The binder covered an exposed stretch of beta strand on acylphosphatase, where backbone groups lay open to hydrogen bonding among hydrophobic and charged side chains. All structures and binding effects described here were model predictions, and experiments might show something different.

Target sequence: MVAYRVFLSGIVQGVGFRAYTKTLAESYGLDGWVRNMPDGRVEVFVQGDKDTVWDFFKKLSEGPPLSKVELMEIRKEVIRDEERGFSVRY

Starting nanobody (VHH): QVQLQESGGGLVQTGGSLRLSCKASGRLSGNFYVAWSRQAPGKQREFVASIRENDDTEYYSGSVKGRFTVSRDNAKETVYLQMNDLKPEDSAVYYCAAAKAGGKAFTVDHYKYWGRGTQVTVSS

Folding the sequences together gives this model.
């Protein structure tokens, strides 16, 4: 079990990125959330199996059509037992 | 004064892997970034990945699309770049660089200390 907070920069808002992230995380069975940041970035919290989370990062960096991920920041986090399922936050 | 020395470059086939090492000697005071950049012939040097010393926060260019991983071994004062699923467009001289944290981790202009580089060549 690992947990990360991820920040994505580039063309990542207004292109369906949050819906893409939620669908992707659910297909991997990962827990967490995704939100748009006021500065134009997308922020993700994700936790789960280490290998599964890193496969998720690879797909996350591809993004949905019309997106362009230019930078990905990956920060270690503490596992949060209360985080279940994967949601969009505001 | 900080000196940086890269190693681990070489010739590899498409789809292969390499692990680059950057050994830092000397001392950076405070919190710092150690970064990898690369420069292909006829192109500008571009940011690849970096790691922040105090919490191991990792930064990646979108151009490496989850194929590369940066890591650090404090005991050996060494930063690694694991490069997987290599493509011919990854062929370049790879440089290690360092800077004080507090600016942008992903801008090559922020980095003050640079190594001499190590060649990576990916054959098709």
């Amino acid at each position: 079990m690992v947990a990360y907070r991820v920040f994505l920069s580039g063309i990542v808002q207004g292109v369906g990125f949050r819906a893409y992230t939620k669908t992707l995380a659910e297909s991997y069975g990962l827990d967490g959330w995704v939100r748009n940041m006021p500065d134009g970035r997308v922020e993700v919290f994700v936790q789960g199996d280490k290998d599964t989370v890193w496969d998720f990062f690879k797909k996350l960096s591809e993004g949905p059509p019309l997106s362009k991920v230019e930078l990905m920041e990956i920060r270690k986090e503490v596992i949060r037992d209360e985080e279940r399922g994967f949601s969009v936050r505001y | 004064q900080v000196q940086l020395q890269e190693s681990g470059g070489g010739l590899v086939q498409t789809g292969g892997s390499l692990r680059l090492s950057c050994k830092a000697s000397g001392r950076l005071s405070g919190n710092f970034y150690v970064a990898w950049s690369r420069q292909a012939p006829g192109k500008q040097r571009e940011f690849v990945a970096s790691i922040r010393e105090n919490d191991d926060t990792e930064y990646y260019s979108g151009s490496v699309k989850g194929r590369f991983t940066v890591s650090r071994d404090n005991a050996k004062e060494t930063v690694y770049l694991q490069m997987n699923d290599l493509k011919p467009e990854d062929s370049a001289v790879y440089y290690c660089a360092a800077a004080k944290a507090g600016g942008k981790a992903f801008t090559v202009d922020h980095y003050k200390y640079w190594g001499r580089g190590t060649q990576v060549t990916v054959s098709s």

Residues were numbered sequentially along each chain, not by an antibody scheme. At the start, binder Glu58, Tyr60 and Gly62 made backbone-to-backbone hydrogen bonds with target Ile74, Met72 and Glu70, respectively. This design served as the first running best.

Trial 1 altered the binder by changing arginine 52 to aspartate in CDR2 and glycine 102 to serine in CDR3. Its predicted grip was greatly loosened, and both replacements were dropped. Binder Arg52 had sat near the like charge of target Arg75, but Asp52 formed no lasting contact despite its opposite charge. Position 102 had none before or after, so the contacts did not explain the loss.

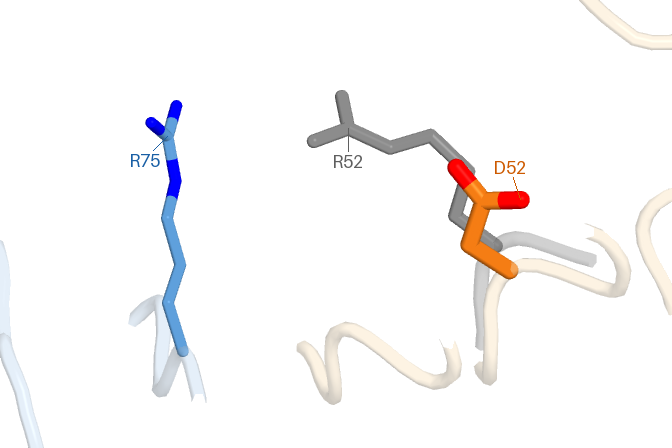
Arginine 52 to aspartate near target Arg75, with the old side chain gray, the new one orange and the target blue. Dashes in these pictures mark polar contacts in a single prediction; the text counts only contacts that most of the models share.

In trial 2, the binder bearing glycine 103 to arginine and aspartate 109 to glycine was predicted to outperform the running best, and both replacements were carried forward. Neither CDR3 position held a steady target contact before or after. A shift in loop shape or the more positive charge may have helped, but the two replacements could not be told apart.

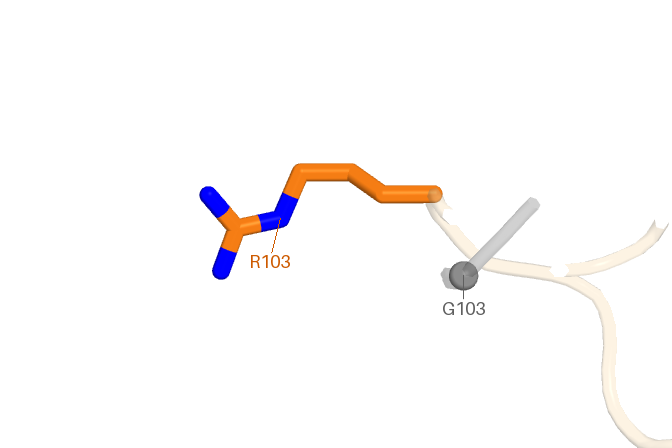
Glycine 103 to arginine, with no target residue close enough to draw.

By the model's reckoning, the trial 3 variant, with aspartate 56 to tyrosine and glutamate 58 to serine, bound about as well as the running best, which stayed in place. In CDR2, Asp56 had formed a salt bridge with target Lys76, whereas Tyr56 only grazed Ile74 and Lys76. Binder Ser58 kept the backbone pairing with target Ile74 and added a hydrogen bond to that residue's backbone, perhaps offsetting the lost bridge.

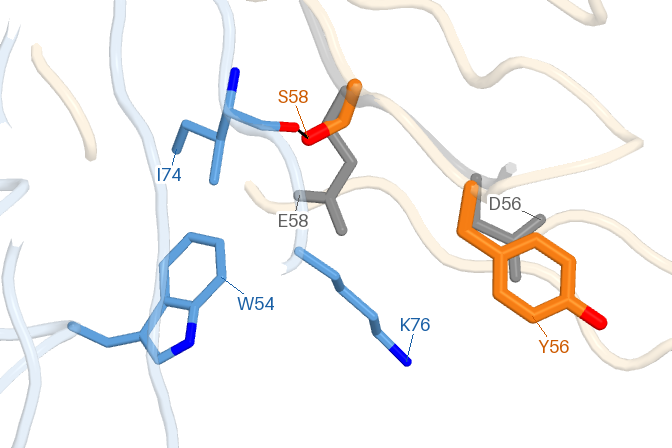
Glutamate 58 to serine and aspartate 56 to tyrosine, with target Trp54, Ile74 and Lys76.

Trial 4 changed threonine 57 to arginine and glutamate 58 to asparagine. The modelled grip was much looser, and the pair was discarded. Binder Thr57 had rested against target Glu73 and Arg75, beside the backbone bond from Glu58, but the variant could not be placed reliably. A long, positive side chain near target Arg75 was a plausible cause, though it was not tested alone.

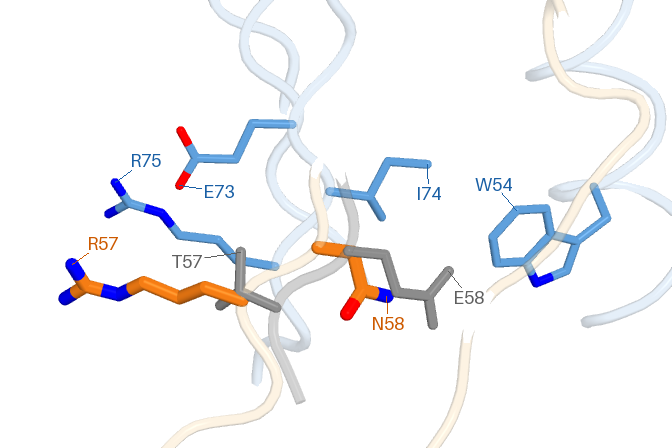
Glutamate 58 to asparagine and threonine 57 to arginine, with target Trp54, Glu73, Ile74 and Arg75.

In trial 5, the binder bearing threonine 57 to leucine underperformed the running best in the prediction and was not kept. Leu57 still lay against target Glu73 and Arg75, while target Leu71 exchanged contact with binder Phe47 for contact with Tyr59. The larger, nonpolar leucine may have suited its charged neighbours less well than threonine did.

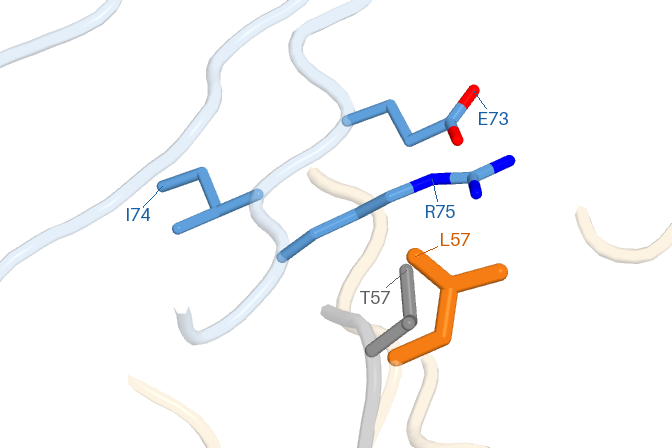
Threonine 57 to leucine, with target Glu73, Ile74 and Arg75.

The model rated the trial 6 variant, glutamate 58 to tyrosine, a weaker binder than the running best, and it was dropped. Tyr58 preserved the backbone bond to target Ile74 and also pressed against that residue, while binder Phe47 left target Leu71. The added packing brought no benefit, possibly because the rigid ring fitted awkwardly.

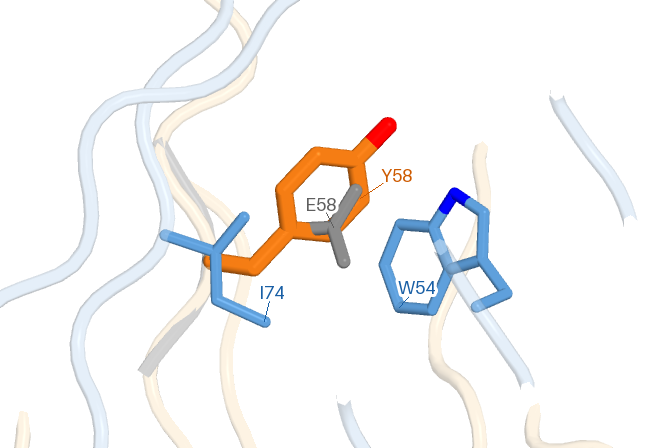
Glutamate 58 to tyrosine, with target Trp54 and Ile74.

Trial 7 changed phenylalanine 106 to tyrosine in CDR3. The predicted grip stayed about as it was, and phenylalanine was retained. Either ring lay against target Leu71, suggesting that the hydroxyl mattered little. Binder Phe47 again lost Leu71, so that loss alone seemed unlikely to explain the previous two results.

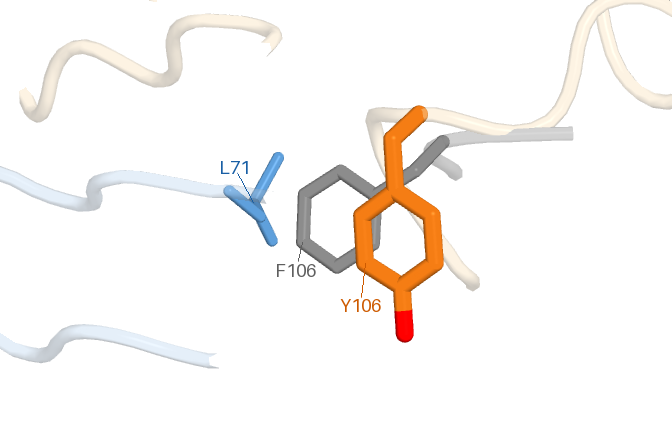
Phenylalanine 106 to tyrosine, beside target Leu71.

In trial 8, the binder bearing aspartate 56 to isoleucine and phenylalanine 106 to tyrosine fell far below the running best in predicted binding and was discarded. Ile56 gave up the salt bridge to target Lys76 and only brushed Ile74, Arg75 and Lys76, while Tyr106 stayed on target Leu71. Since Tyr106 alone had been neutral, Ile56 was the likelier cause. Unlike in trial 3, no new hydrogen bond accompanied the loss of the bridge.

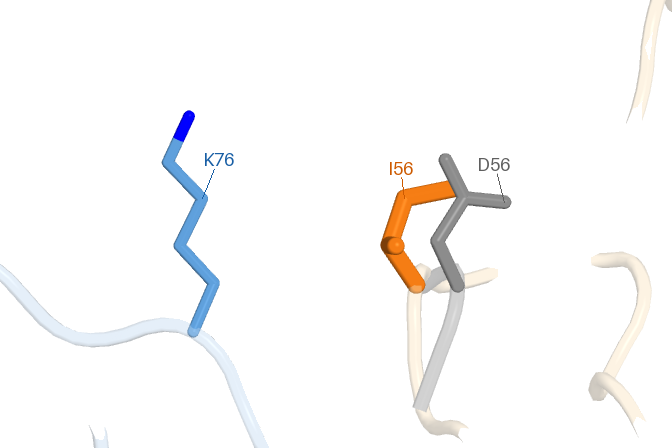
Aspartate 56 to isoleucine, beside target Lys76.

By the model's reckoning, the trial 9 variant, phenylalanine 106 to arginine, was about as good a binder as the running best, and it was not adopted. Arg106 leaned on target Leu71 as the ring had, although binder Phe47 lost its contact there. Position 106 apparently did not need an aromatic side chain.

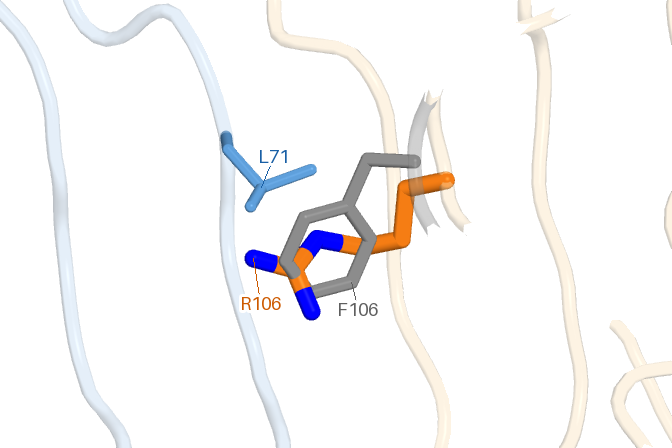
Phenylalanine 106 to arginine, beside target Leu71.

Trial 10 changed tyrosine 59 to histidine and phenylalanine 106 to tyrosine. The computed grip was essentially unchanged, and neither replacement was kept. In CDR2, Tyr59 had rested on target Glu73. His59 kept that contact, hydrogen bonded to Glu73 and reached target Leu71, where Tyr106 also lay. One polar ring seemed able to stand in for another.

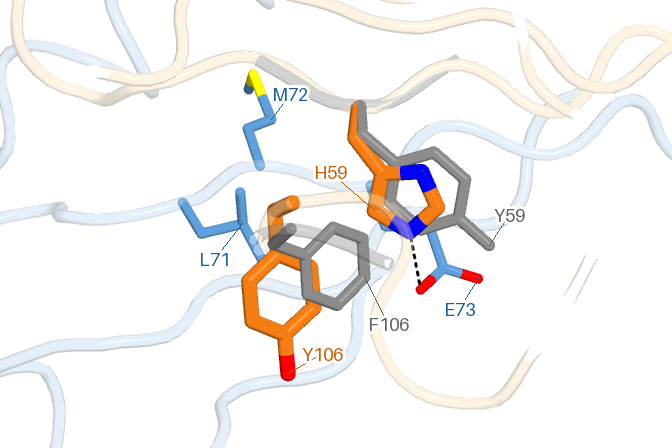
Tyrosine 59 to histidine and phenylalanine 106 to tyrosine, with target Leu71, Met72 and Glu73.

In trial 11, the binder bearing tyrosine 59 to aspartate was predicted to underperform the running best by a wide margin and was dropped. No dependable bound arrangement emerged. The replacement removed the ring that had covered target Glu73 and would have set one carboxylate beside another, so lost packing and repulsion were both likely contributors.

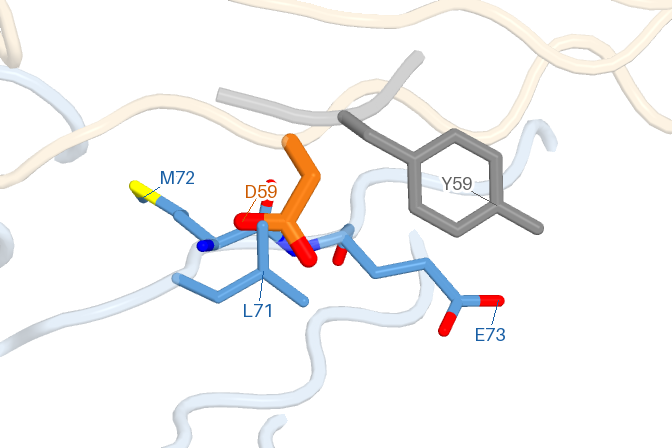
Tyrosine 59 to aspartate, laid onto the earlier design's pose, with target Leu71, Met72 and Glu73.

The model judged the trial 12 variant, with aspartate 56 to leucine and tyrosine 59 to aspartate, a far weaker binder than the running best, and it too was dropped. Its position on the target was uncertain. Leucine could not reproduce the salt bridge to target Lys76, but Asp59 alone had already caused a large loss, so the effect of Leu56 remained unknown.

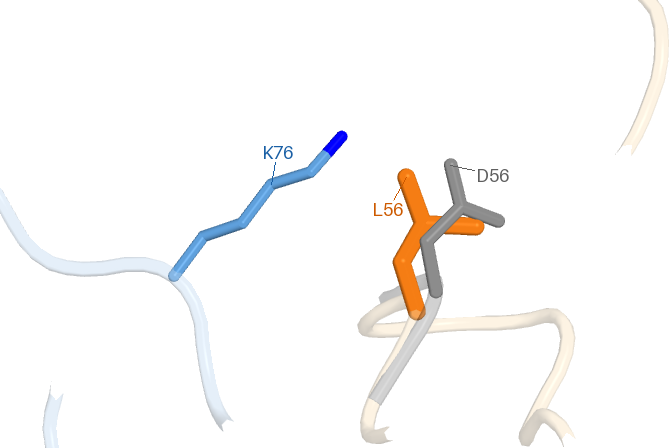
Aspartate 56 to leucine, laid onto the earlier design's pose, with target Lys76.

Trial 13 changed glutamate 58 to methionine. The predicted grip tightened, and the variant became the running best. Met58 kept the backbone bond to target Ile74 and settled against both Ile74 and Trp54, on a neighbouring target helix. A flexible hydrophobic chain appeared to fit this patch better than glutamate or tyrosine had. Binder Tyr59 also gained contact with target Leu71 and a hydrogen bond to Glu73, and binder Arg52 was no longer close to target Arg75.

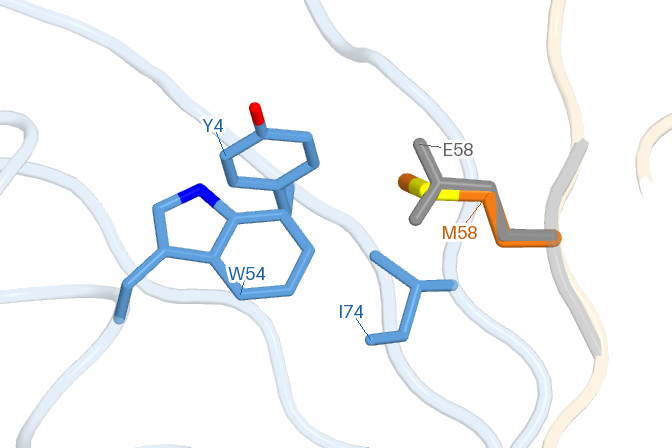
Glutamate 58 to methionine, with target Tyr4, Trp54 and Ile74.

In trial 14, the binder bearing threonine 57 to serine and phenylalanine 106 to leucine greatly underperformed the running best in the model and was discarded. Ser57 lost threonine's packing against target Glu73 and Arg75, merely skimming Ile74 and Arg75, while Leu106 stayed on target Leu71. The contacts pointed to threonine's missing methyl group, though a contribution from Leu106 could not be excluded.

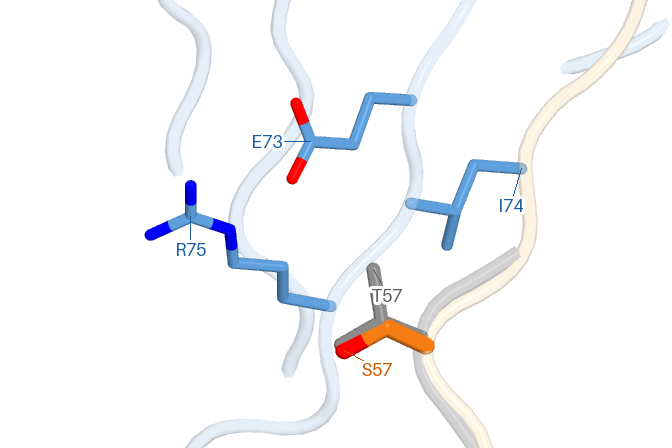
Threonine 57 to serine, with target Glu73, Ile74 and Arg75.

By the model's reckoning, the trial 15 variant, threonine 57 to alanine, was a weaker binder than the running best, so threonine stayed. Ala57 made only glancing contact with target Ile74 and Arg75. Binder Tyr59 left target Leu71, and binder Arg52 again approached target Arg75. Alanine seemed too small to fill the space threonine had occupied.

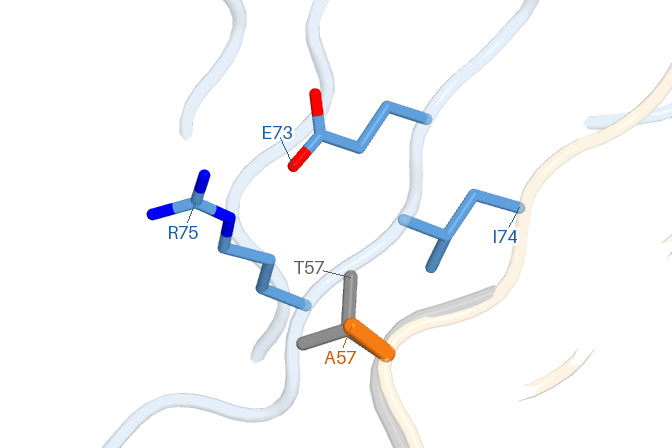
Threonine 57 to alanine, with target Glu73, Ile74 and Arg75.

Trial 16 changed aspartate 55 to tyrosine and tyrosine 59 to leucine. The modelled grip loosened sharply, and neither replacement was kept. In CDR2, Tyr55 only grazed target Lys76, as Asp55 had, but binder Asp56 lost its salt bridge to that lysine. Leu59 still touched target Glu73, without the hydrogen bond or the contact with Leu71. Either replacement could have been responsible.

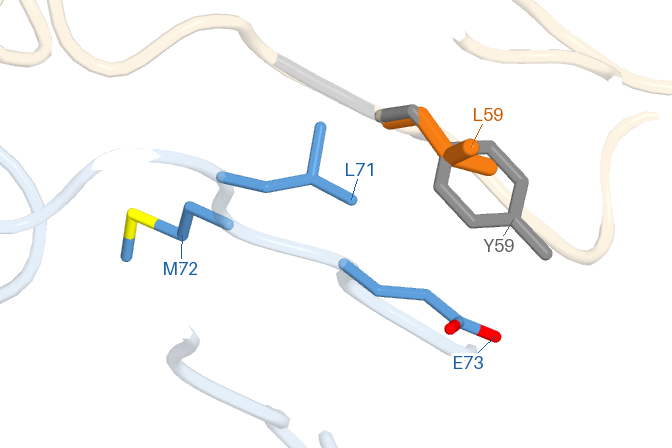
Tyrosine 59 to leucine, with target Leu71, Met72 and Glu73.

In trial 17, the binder bearing aspartate 55 to serine was predicted to underperform the running best and was set aside. Asp55 had lightly touched target Lys76, whereas Ser55 had no lasting contact. The negative charge may have attracted the lysine even without a close salt bridge.

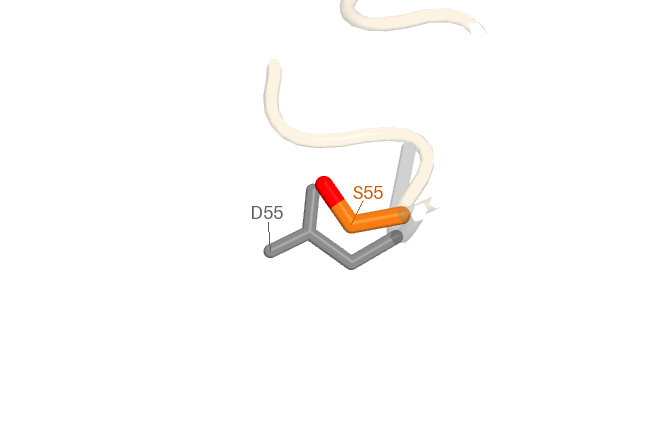
Aspartate 55 to serine, with no target residue close enough to draw.

The model rated the trial 18 variant, phenylalanine 106 to aspartate, a stronger binder than the running best, and the replacement was kept. Asp106 lay against target Leu71, as phenylalanine had. Binder Tyr59 lost its Leu71 contact and its hydrogen bond to target Glu73, and binder Arg52 came back near target Arg75. These changes did not explain the gain.

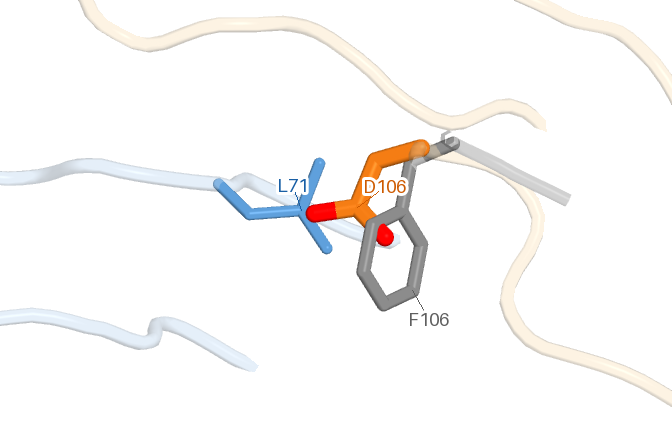
Phenylalanine 106 to aspartate, beside target Leu71.

That variant was the overall best, with a confidently modelled interface and far better predicted binding than the start. It carried glutamate 58 to methionine, glycine 103 to arginine, phenylalanine 106 to aspartate and aspartate 109 to glycine.

Final sequence: QVQLQESGGGLVQTGGSLRLSCKASGRLSGNFYVAWSRQAPGKQREFVASIRENDDTMYYSGSVKGRFTVSRDNAKETVYLQMNDLKPEDSAVYYCAAAKAGRKADTVGHYKYWGRGTQVTVSS

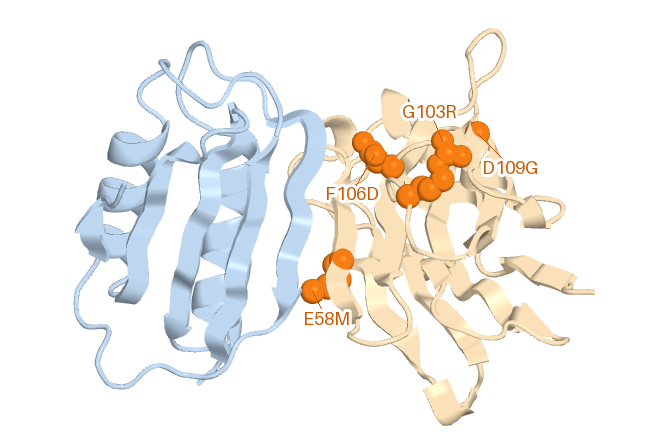
The whole final complex, with the target pale blue, the binder pale orange and the side chains that differ from the start as orange spheres.

Overall, the predictions favored a binder that paired its backbone with the target strand through positions 58, 60 and 62. The framework supplied much of the final interface: Phe47 lay on target Leu71, Tyr60 lay on target Ile74, and Lys65 and Gly66 made backbone hydrogen bonds to target Ser61.

In CDR2, they favored a flexible hydrophobic side chain at 58, methionine rather than tyrosine, against target Trp54 and Ile74. Position 57 did best with a compact, branched threonine against target Glu73 and Arg75, and both larger and smaller residues fared worse. Position 59 suited a polar ring, tyrosine or histidine, and aspartate there was a choice to avoid beside target Glu73. Aspartates at 55 and 56 seemed worth keeping near target Lys76, although the salt bridge was lost without net cost in one paired trial and was not among the final model's steady contacts. Nothing supported reversing the charge of binder Arg52 merely because it lay near another arginine.

In CDR3, position 106 tolerated varied side chains beside target Leu71, and the predictions favored aspartate there, along with Arg103 and Gly109 as a pair, for reasons the contacts did not reveal.